Student: The target is D-aminoacyl-tRNA deacylase from Gammaproteobacteria: MKALLQRVTSAHVTVDQTMVSSIGSGVLVFLAVLKGDGPDQADWLANKIVRYRIFPSEDRPMDRSLVDIEGDALVVPQFTLAAQTARGNRPDFSQAMAPEEARDLFEYFVTSLRSIHPKVKVGSFQENMQVSLVNDGPVTIFLSREPAPVQE

The starting binder is a nanobody, numbered sequentially along its chain: QVKLEESGGGSVQAGGSLRLSCAASGHTAGIAFMGWFRQVPGKEREGVARIFVKRGWTWYADSVRDRFTISQDNAKNTVYLQMNSLKLEDTAIYYCTLLGEESIYSEDYFLVWGQGTQVTVSS

The predicted pose of the binder on its target:
């Protein structure tokens, strides 16, 4: 499972010119569910996201977590993070879990995140979205948690 | 309002078994998680087990993973915690918990706690 975090002063999602979600200071989370992902990858990422120290304190520029600042999270489904980019100029998304399978695991991830942090909003699954943000920093962090290889 | 009715606590010797149950009643549409936390006096509450109701996906704390089993009866909005091979360190107050969520796209999610059930393990 892959996540791209952006520290923001604000972010929002628009679908067909209608704002569906908006946050203030916090983190924008682009999430990709990959083939072979399960609840363990979702739980690991959810815990990492809320605890990762990317917010400033009086003494240090990256010293506080999302939980420490009581900040907002906006979770946006972004299957294109699954892109395999090493060969050619046509994106390959074959590692992305099919949308029908991914929906429940995306919901699980959001629910897992809400169980450990109260301020969680969501974009729209399987829709064209316009995502607006003010990156604060800039600070952008890529997180990945892969399932263990299947052993026979 | 959602209410949690807990049962199945009590005293047992080390190595023994207990089965906790928790029934949700009232406005029960949109249950996302049900599960248990436990609290030893003077310590913080810790998660024990939970189930994602829609898919039956389970999570366990490492301390209980091979000994405890969570299961659900969706027709009754009830979850069960089968606790096997109980140890002295499992002595705690066990709180049933429910995370209610009609849709992930709503801001109106809520966490409900039961009154707690004492589990006492003796040598």
């Amino acid at each position: 499972m892959k996540a791209l975090l952006q520290r923001v002063t604000s972010a929002h999602v628009t679908v067909d010119q209608t704002m569906v979600s908006s946050i203030g200071s916090g983190v924008l989370v682009f999430l990709a569910v990959l083939k072979g992902d399960g609840p363990d990858q979702a739980d690991w990422l959810a815990n990492k996201i809320v605890r990762y120290r990317i917010f400033p304190s009086e003494d240090r520029p990256m010293d506080r977590s999302l939980v420490d600042i009581e900040g907002d999270a906006l979770v946006v489904p972004q299957f294109t993070l699954a892109a395999q980019t090493a060969r050619g100029n046509r994106p390959d998304f074959s590692q992305a879990m099919a949308p029908e399978e991914a929906r429940d695991l995306f919901e699980y991830f959001v629910t897992s995140l809400r169980s450990i942090h109260p301020k969680v909003k969501v974009g729209s699954f399987q829709e064209n979205m316009q995502v607006s943000l003010v990156n604060d920093g800039p600070v952008t962090i890529f997180l990945s948690r892969e399932p263990a290889p299947v052993q026979e | 309002q959602v209410k949690l009715e807990e049962s199945g606590g009590g005293s047992v010797q080390a190595g023994g078994s207990l089965r906790l149950s928790c029934a949700a009643s009232g406005h029960t549409a949109g249950i996302a998680f049900m599960g248990w936390f436990r609290q030893v006096p003077g310590k913080e509450r810790e998660g024990v087990a939970r189930i994602f109701v829609k898919r039956g996906w389970t999570w366990y704390a490492d301390s209980v993973r091979d000994r405890f089993t969570i299961s659900q009866d969706n027709a009754k909005n009830t979850v069960y915690l089968q606790m096997n091979s109980l140890k002295l360190e499992d002595t705690a107050i066990y709180y049933c918990t429910l995370l209610g969520e009609e849709s992930i796209y709503s801001e109106d999610y809520f966490l409900v706690w039961g009154q707690g059930t004492q589990v006492t393990v003796s040598s």

Tutor: Every structure and change in binding here is a prediction, not a measurement.

Student: Is predicted binding preserved, improved or reduced following S106P in the binder's CDR3?

Tutor: Greatly reduced. Proline keeps serine's backbone hydrogen bond to target R114 and adds contact with target V110 and V122. But the binder shifts: its F33 leaves target S112 and S115, and its R50 loses a hydrogen bond to target Y108. The rigid ring may bend the loop unfavorably.

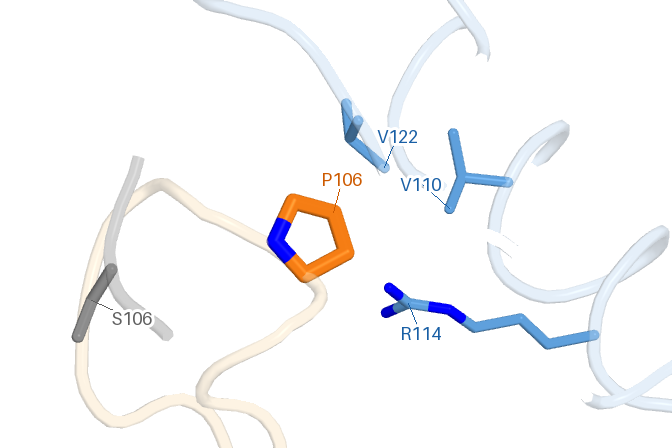
S106P near target V110, R114 and V122, with the old binder laid onto the new pose, the old side chain gray, the new orange and target residues blue. Only one of the repeated predictions is pictured each time, with dashes for its possible hydrogen bonds; a bond that most other predictions lack is treated as absent in the text.

Student: Is the R55A mutant, in CDR2, a weaker or stronger partner in the model?

Tutor: Apparently neither. Arginine lies against target D104 and forms a salt bridge with it, while alanine makes no lasting contact. Binder K54 also pairs with that aspartate, which may make the bridge dispensable here.

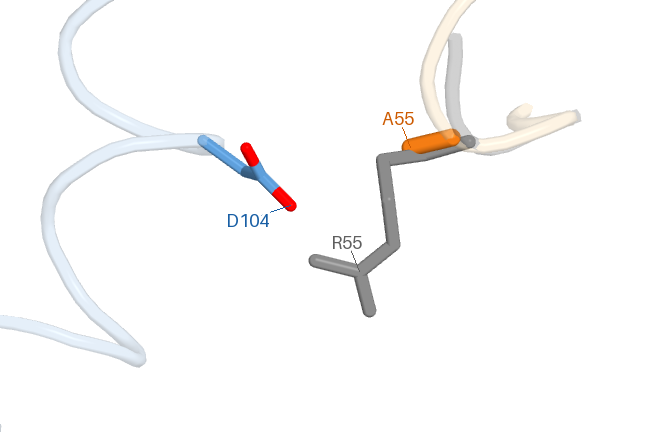
R55A beside target D104.

Student: Is K54I, next door, expected to keep, gain or lose binding?

Tutor: Likely to lose it. Lysine forms salt bridges with target D104 and E107, whereas isoleucine engages nothing steadily. Binder R50 also loses its bond to target Y108. This acidic stretch of helix seems to favor a positive charge at 54.

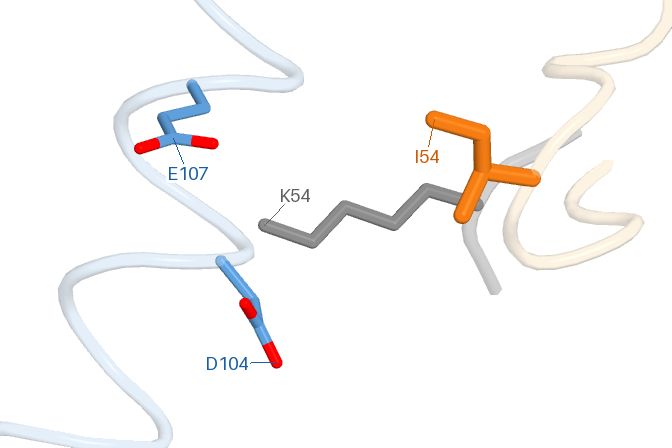
K54I with target D104 and E107.

Student: Is the computed effect of R55H+L99Y on affinity positive, negative or null?

Tutor: Negative. Histidine still reaches target D104, now through a hydrogen bond. In CDR3, leucine rests against target R114 and S115, but tyrosine only grazes T111, and binder R50 loses its salt bridge to target D43. Since 55 tolerates alanine, I suspect the bulky tyrosine, though the pair doesn't isolate it.

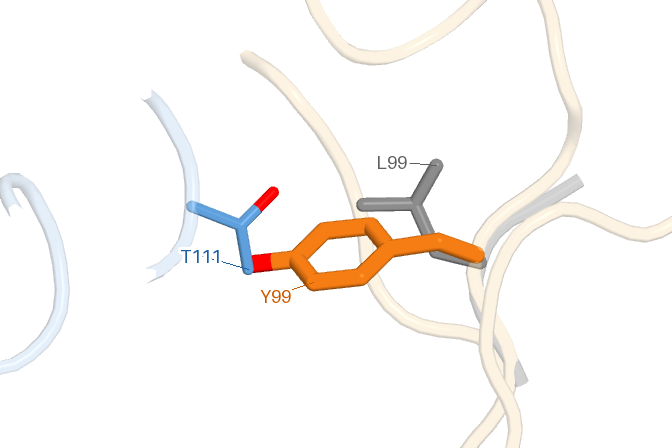
L99Y near target T111, with the old binder laid onto the new pose.

Student: Does W57Y, in CDR2, undermine what the reference already does well?

Tutor: Yes, it is predicted to weaken binding. Tryptophan spans target P39, D104, L105 and Y108, while tyrosine holds only P39 and Y108. The smaller ring probably cannot cover this largely nonpolar patch.

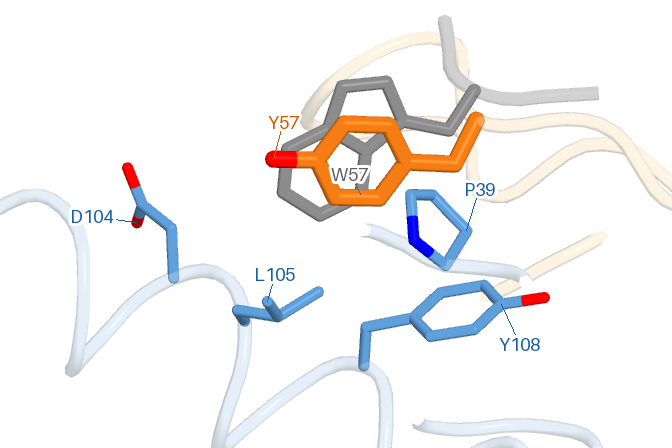
W57Y with target P39, D104, L105 and Y108.

Student: True or false: F33P+W59Y would cost the binder some predicted binding.

Tutor: True, and a great deal. In CDR1, F33 covers target Y108, T111, S112 and S115, of which proline retains just T111. In CDR2, tyrosine at 59 meets target D43 more fully than tryptophan does, yet binder K54 loses its bridge to target E107. Removing the phenyl ring from the helix face is a plausible cause, but either mutation could contribute.

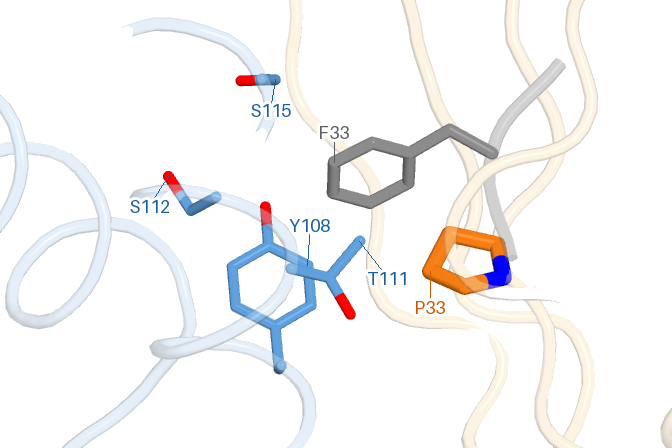
F33P with target Y108, T111, S112 and S115.

Student: Do E101L+I104G, both in CDR3, preserve, improve or reduce modelled binding?

Tutor: They reduce it. Binder E101 hydrogen-bonds to target T111 and pairs with R114; leucine leans on target E107 instead. Binder I104 sits against target F106, E107 and V110, with a backbone bond to R114; glycine merely brushes G123. The pose shifts, and polar and hydrophobic anchors go together, so I can't divide the blame.

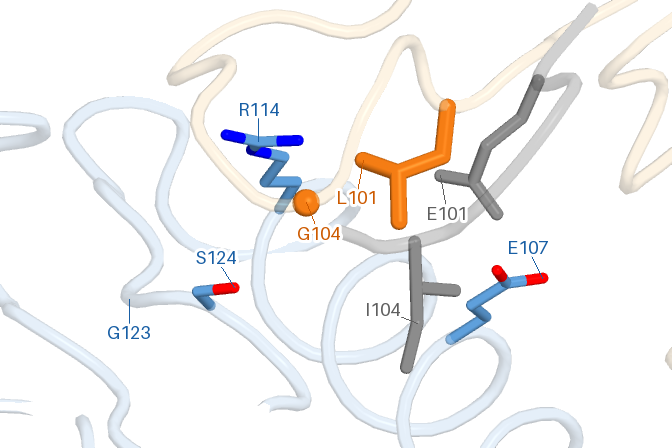
E101L+I104G near target E107, R114, G123 and S124, with the old binder laid onto the new pose.

Student: Is the K54Y mutant predicted to be a weaker or stronger partner?

Tutor: Weaker, it appears. Like isoleucine, tyrosine gives up the bridges to target D104 and E107 and finds no stable contact of its own. Aliphatic and aromatic replacements both fall short, which points to the missing charge.

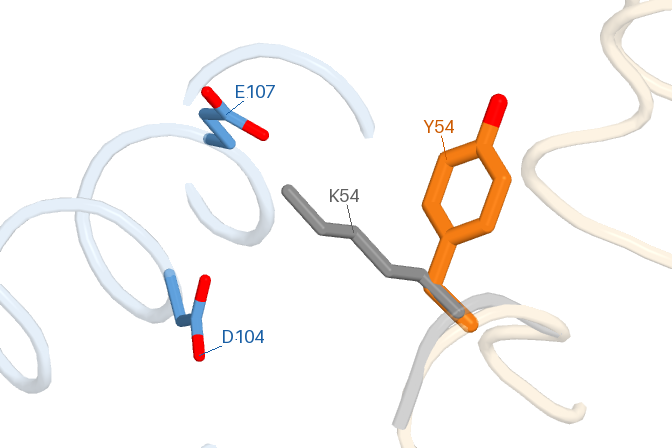
K54Y with target D104 and E107.

Student: Should I expect L99Y+S103P, in CDR3, to keep, gain or lose binding?

Tutor: It is likely to lose binding. Tyrosine again trades target R114 and S115 for T111, and proline drops serine's faint contact with R114. As in the earlier L99Y mutant, binder F33 leaves target S112 and S115. The recurrence suggests that tyrosine disturbs its neighbors, although it never appears alone.

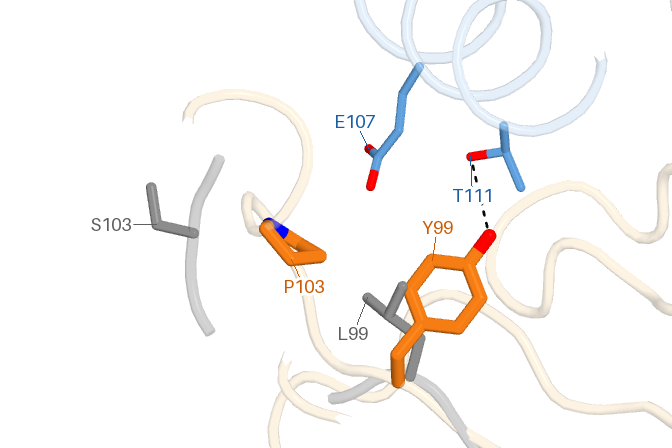
L99Y+S103P near target E107 and T111, with the old binder laid onto the new pose.

Student: For R50A+E107D, is the predicted effect on affinity positive, negative or null?

Tutor: Positive, and this mutant becomes the reference. In CDR2, alanine gives up arginine's links to target D43 and Y108. In CDR3, the shorter aspartate scarcely reaches target K121, glutamate's salt-bridge partner. Those losses don't explain a gain, but the pose shifts: binder T58 makes a backbone hydrogen bond to target Y108, F52 moves from target Y108 to D104, and F33 meets target E107. Perhaps the binder seats better, though neither mutation can take the credit alone.

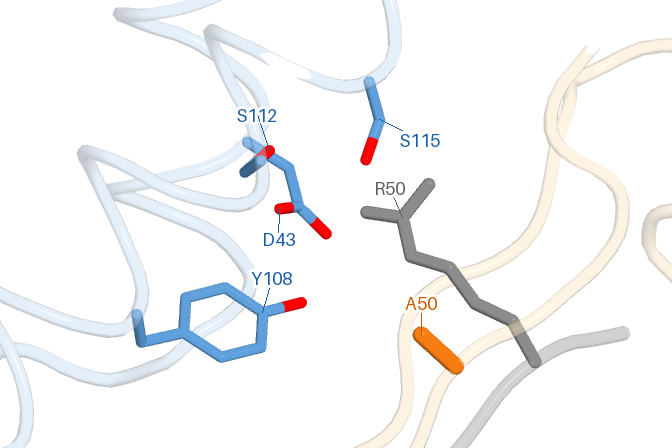
R50A with target D43, Y108, S112 and S115.

Student: Does T58Y, in CDR2, undermine the new reference's predicted binding?

Tutor: No, it keeps pace. The backbone bond to target Y108 fades to a glancing contact, while binder D107 settles against target K121. That bond seems expendable, and the reference stays unchanged.

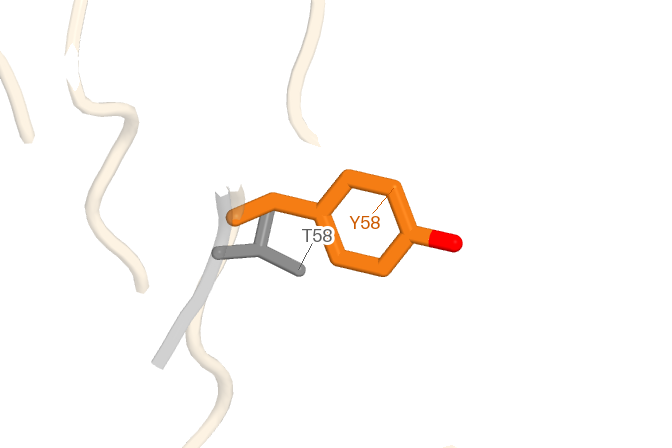
T58Y, with no target residue close enough to be drawn.

Student: True or false: in the model, G100I in CDR3 costs some binding.

Tutor: False; it gains binding, and becomes the reference. Neither glycine nor isoleucine steadily touches the target, and the only new contact is between binder E101 and target E107, both acidic. Contacts don't account for this result. A branched residue might steady the loop, but that is conjecture.

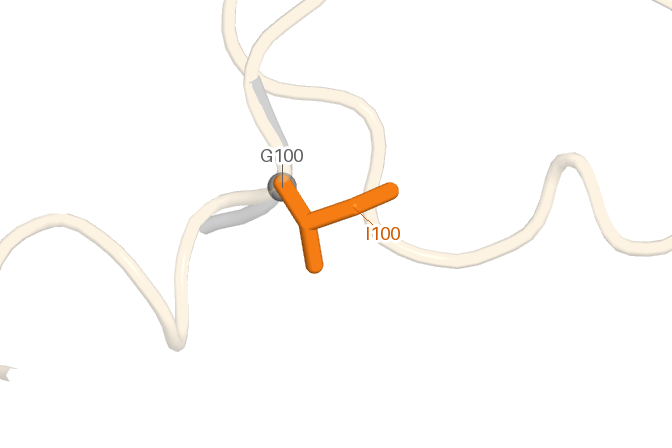
G100I, with no target residue near enough to show.

Student: Following R55G+W57Y, is computed binding preserved, improved or reduced?

Tutor: Sharply reduced, with a different pose. Glycine replaces arginine's contacts at target E101 and D104 with a backbone bond to D104. Tyrosine abandons tryptophan's patch for target M97, E101 and the backbone of D37. W57Y alone is unfavorable in the starting design, and a flexible glycine nearby may compound that.

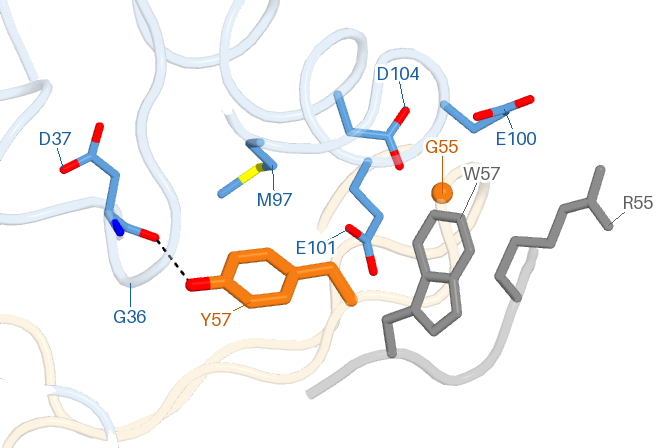
R55G+W57Y near target G36, D37, M97, E100, E101 and D104, with the old binder laid onto the new pose.

Student: Does the model make W57I+Y105H a weaker or stronger partner?

Tutor: Far weaker, it appears, and its placement is too uncertain to describe new contacts. In the reference, W57 covers its patch around target L105, while Y105 in CDR3 hydrogen-bonds to target E107 and lies against V122 and F125. Shrinking both aromatics may remove support at both ends of the interface.

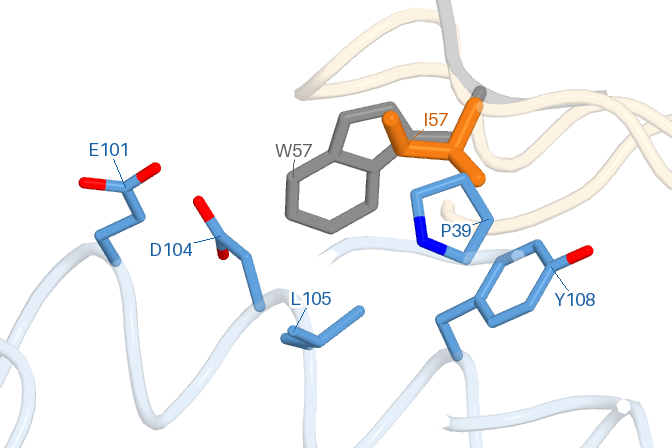
W57I laid onto the earlier design's pose, with target P39, E101, D104, L105 and Y108.

Student: Is R55K expected to keep, gain or lose binding?

Tutor: Likely to lose it. Lysine keeps the salt bridge to target D104 but not arginine's contact with target E101. The pose shifts, and binder F52 and K54 lose their packing against D104. Alanine is tolerated in the starting design, so the cost may come from this rearrangement, or from arginine mattering more in the newer pose.

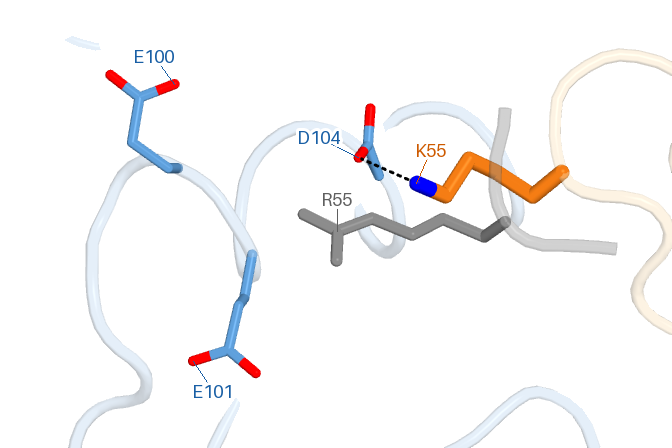
R55K with target E100, E101 and D104.

Student: Do F52M+W59R, both in CDR2, have a positive, negative or null effect on predicted affinity?

Tutor: Positive, so both are carried forward. Methionine keeps phenylalanine's contact with target D104. Tryptophan at 59 touches target Y108, S112 and S115, whereas arginine retains only S112. Elsewhere, binder I104 gains target T111, and binder E101 is no longer close to the like-charged target D104. Relieving that repulsion may help, but the mutations' separate effects are unknown.

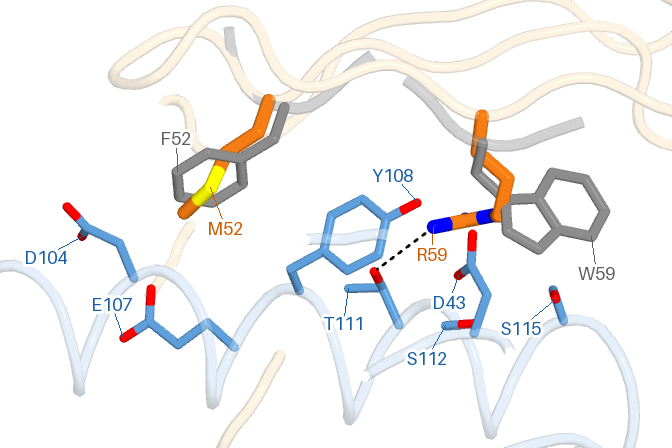
F52M+W59R with target D43, D104, E107, Y108, T111, S112 and S115.

Student: Does S106T undermine the reference's modelled binding?

Tutor: No, it holds level, and serine stays. Both residues only skim target R114. Threonine, unlike proline, presumably lets the loop keep its shape.

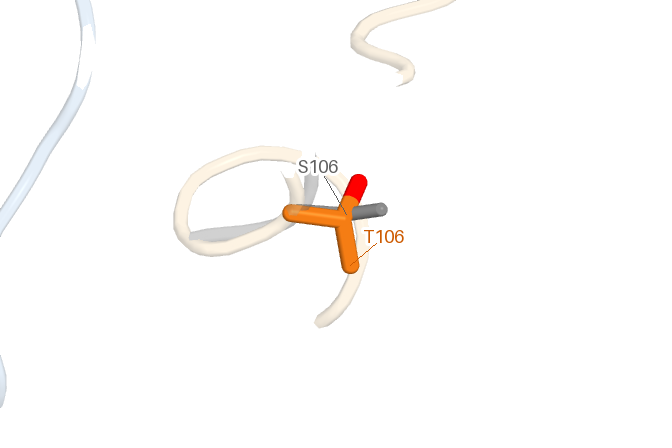
S106T, with no target residue within drawing range.

Student: Which design comes out best overall?

Tutor: The one combining R50A+F52M+W59R+G100I+E107D. It is predicted to bind far better than the start, with a confidently modelled interface: QVKLEESGGGSVQAGGSLRLSCAASGHTAGIAFMGWFRQVPGKEREGVAAIMVKRGWTRYADSVRDRFTISQDNAKNTVYLQMNSLKLEDTAIYYCTLLIEESIYSDDYFLVWGQGTQVTVSS

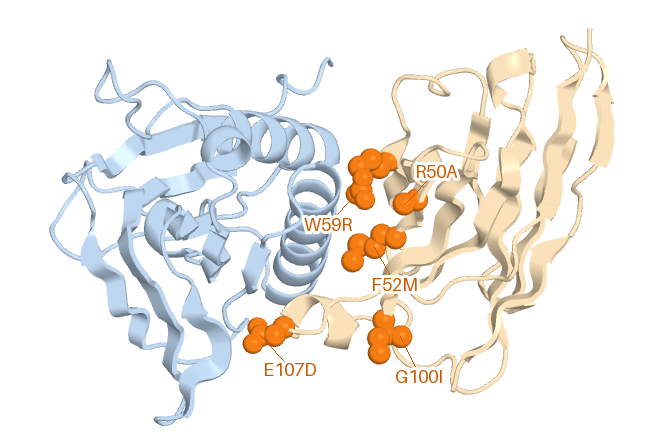
The whole final complex, with the target pale blue, the binder pale orange and side chains that differ from the start as orange spheres.

Student: What does this target want from a binder?

Tutor: The predictions favor covering the target helix from E101 to S115, along with the nearby strand. Its acidic end, around D104, suits lysine at binder position 54 and, in the later pose, arginine over lysine at 55. The patch formed by target P39, L105 and Y108 favors the broad tryptophan at 57.

Binder F33 covers target Y108 and T111, I104 supplies a hydrophobic side chain at target V110 and a backbone bond to R114, and Y105 reaches target E107 and V122. The evidence for those comes only from paired mutations. In the final model, binder D107 also pairs with target K121, and Y109 rests on target R114. Isoleucine at 100 is favored without touching the target, while A50 with D107, and M52 with R59, are supported only as pairs.

The predictions argue against an uncharged residue at 54, a smaller one at 57 and proline at 106, and less firmly against proline at 33 and tyrosine at 99. Added contacts alone are a poor guide, because the way the whole binder sits can change with them.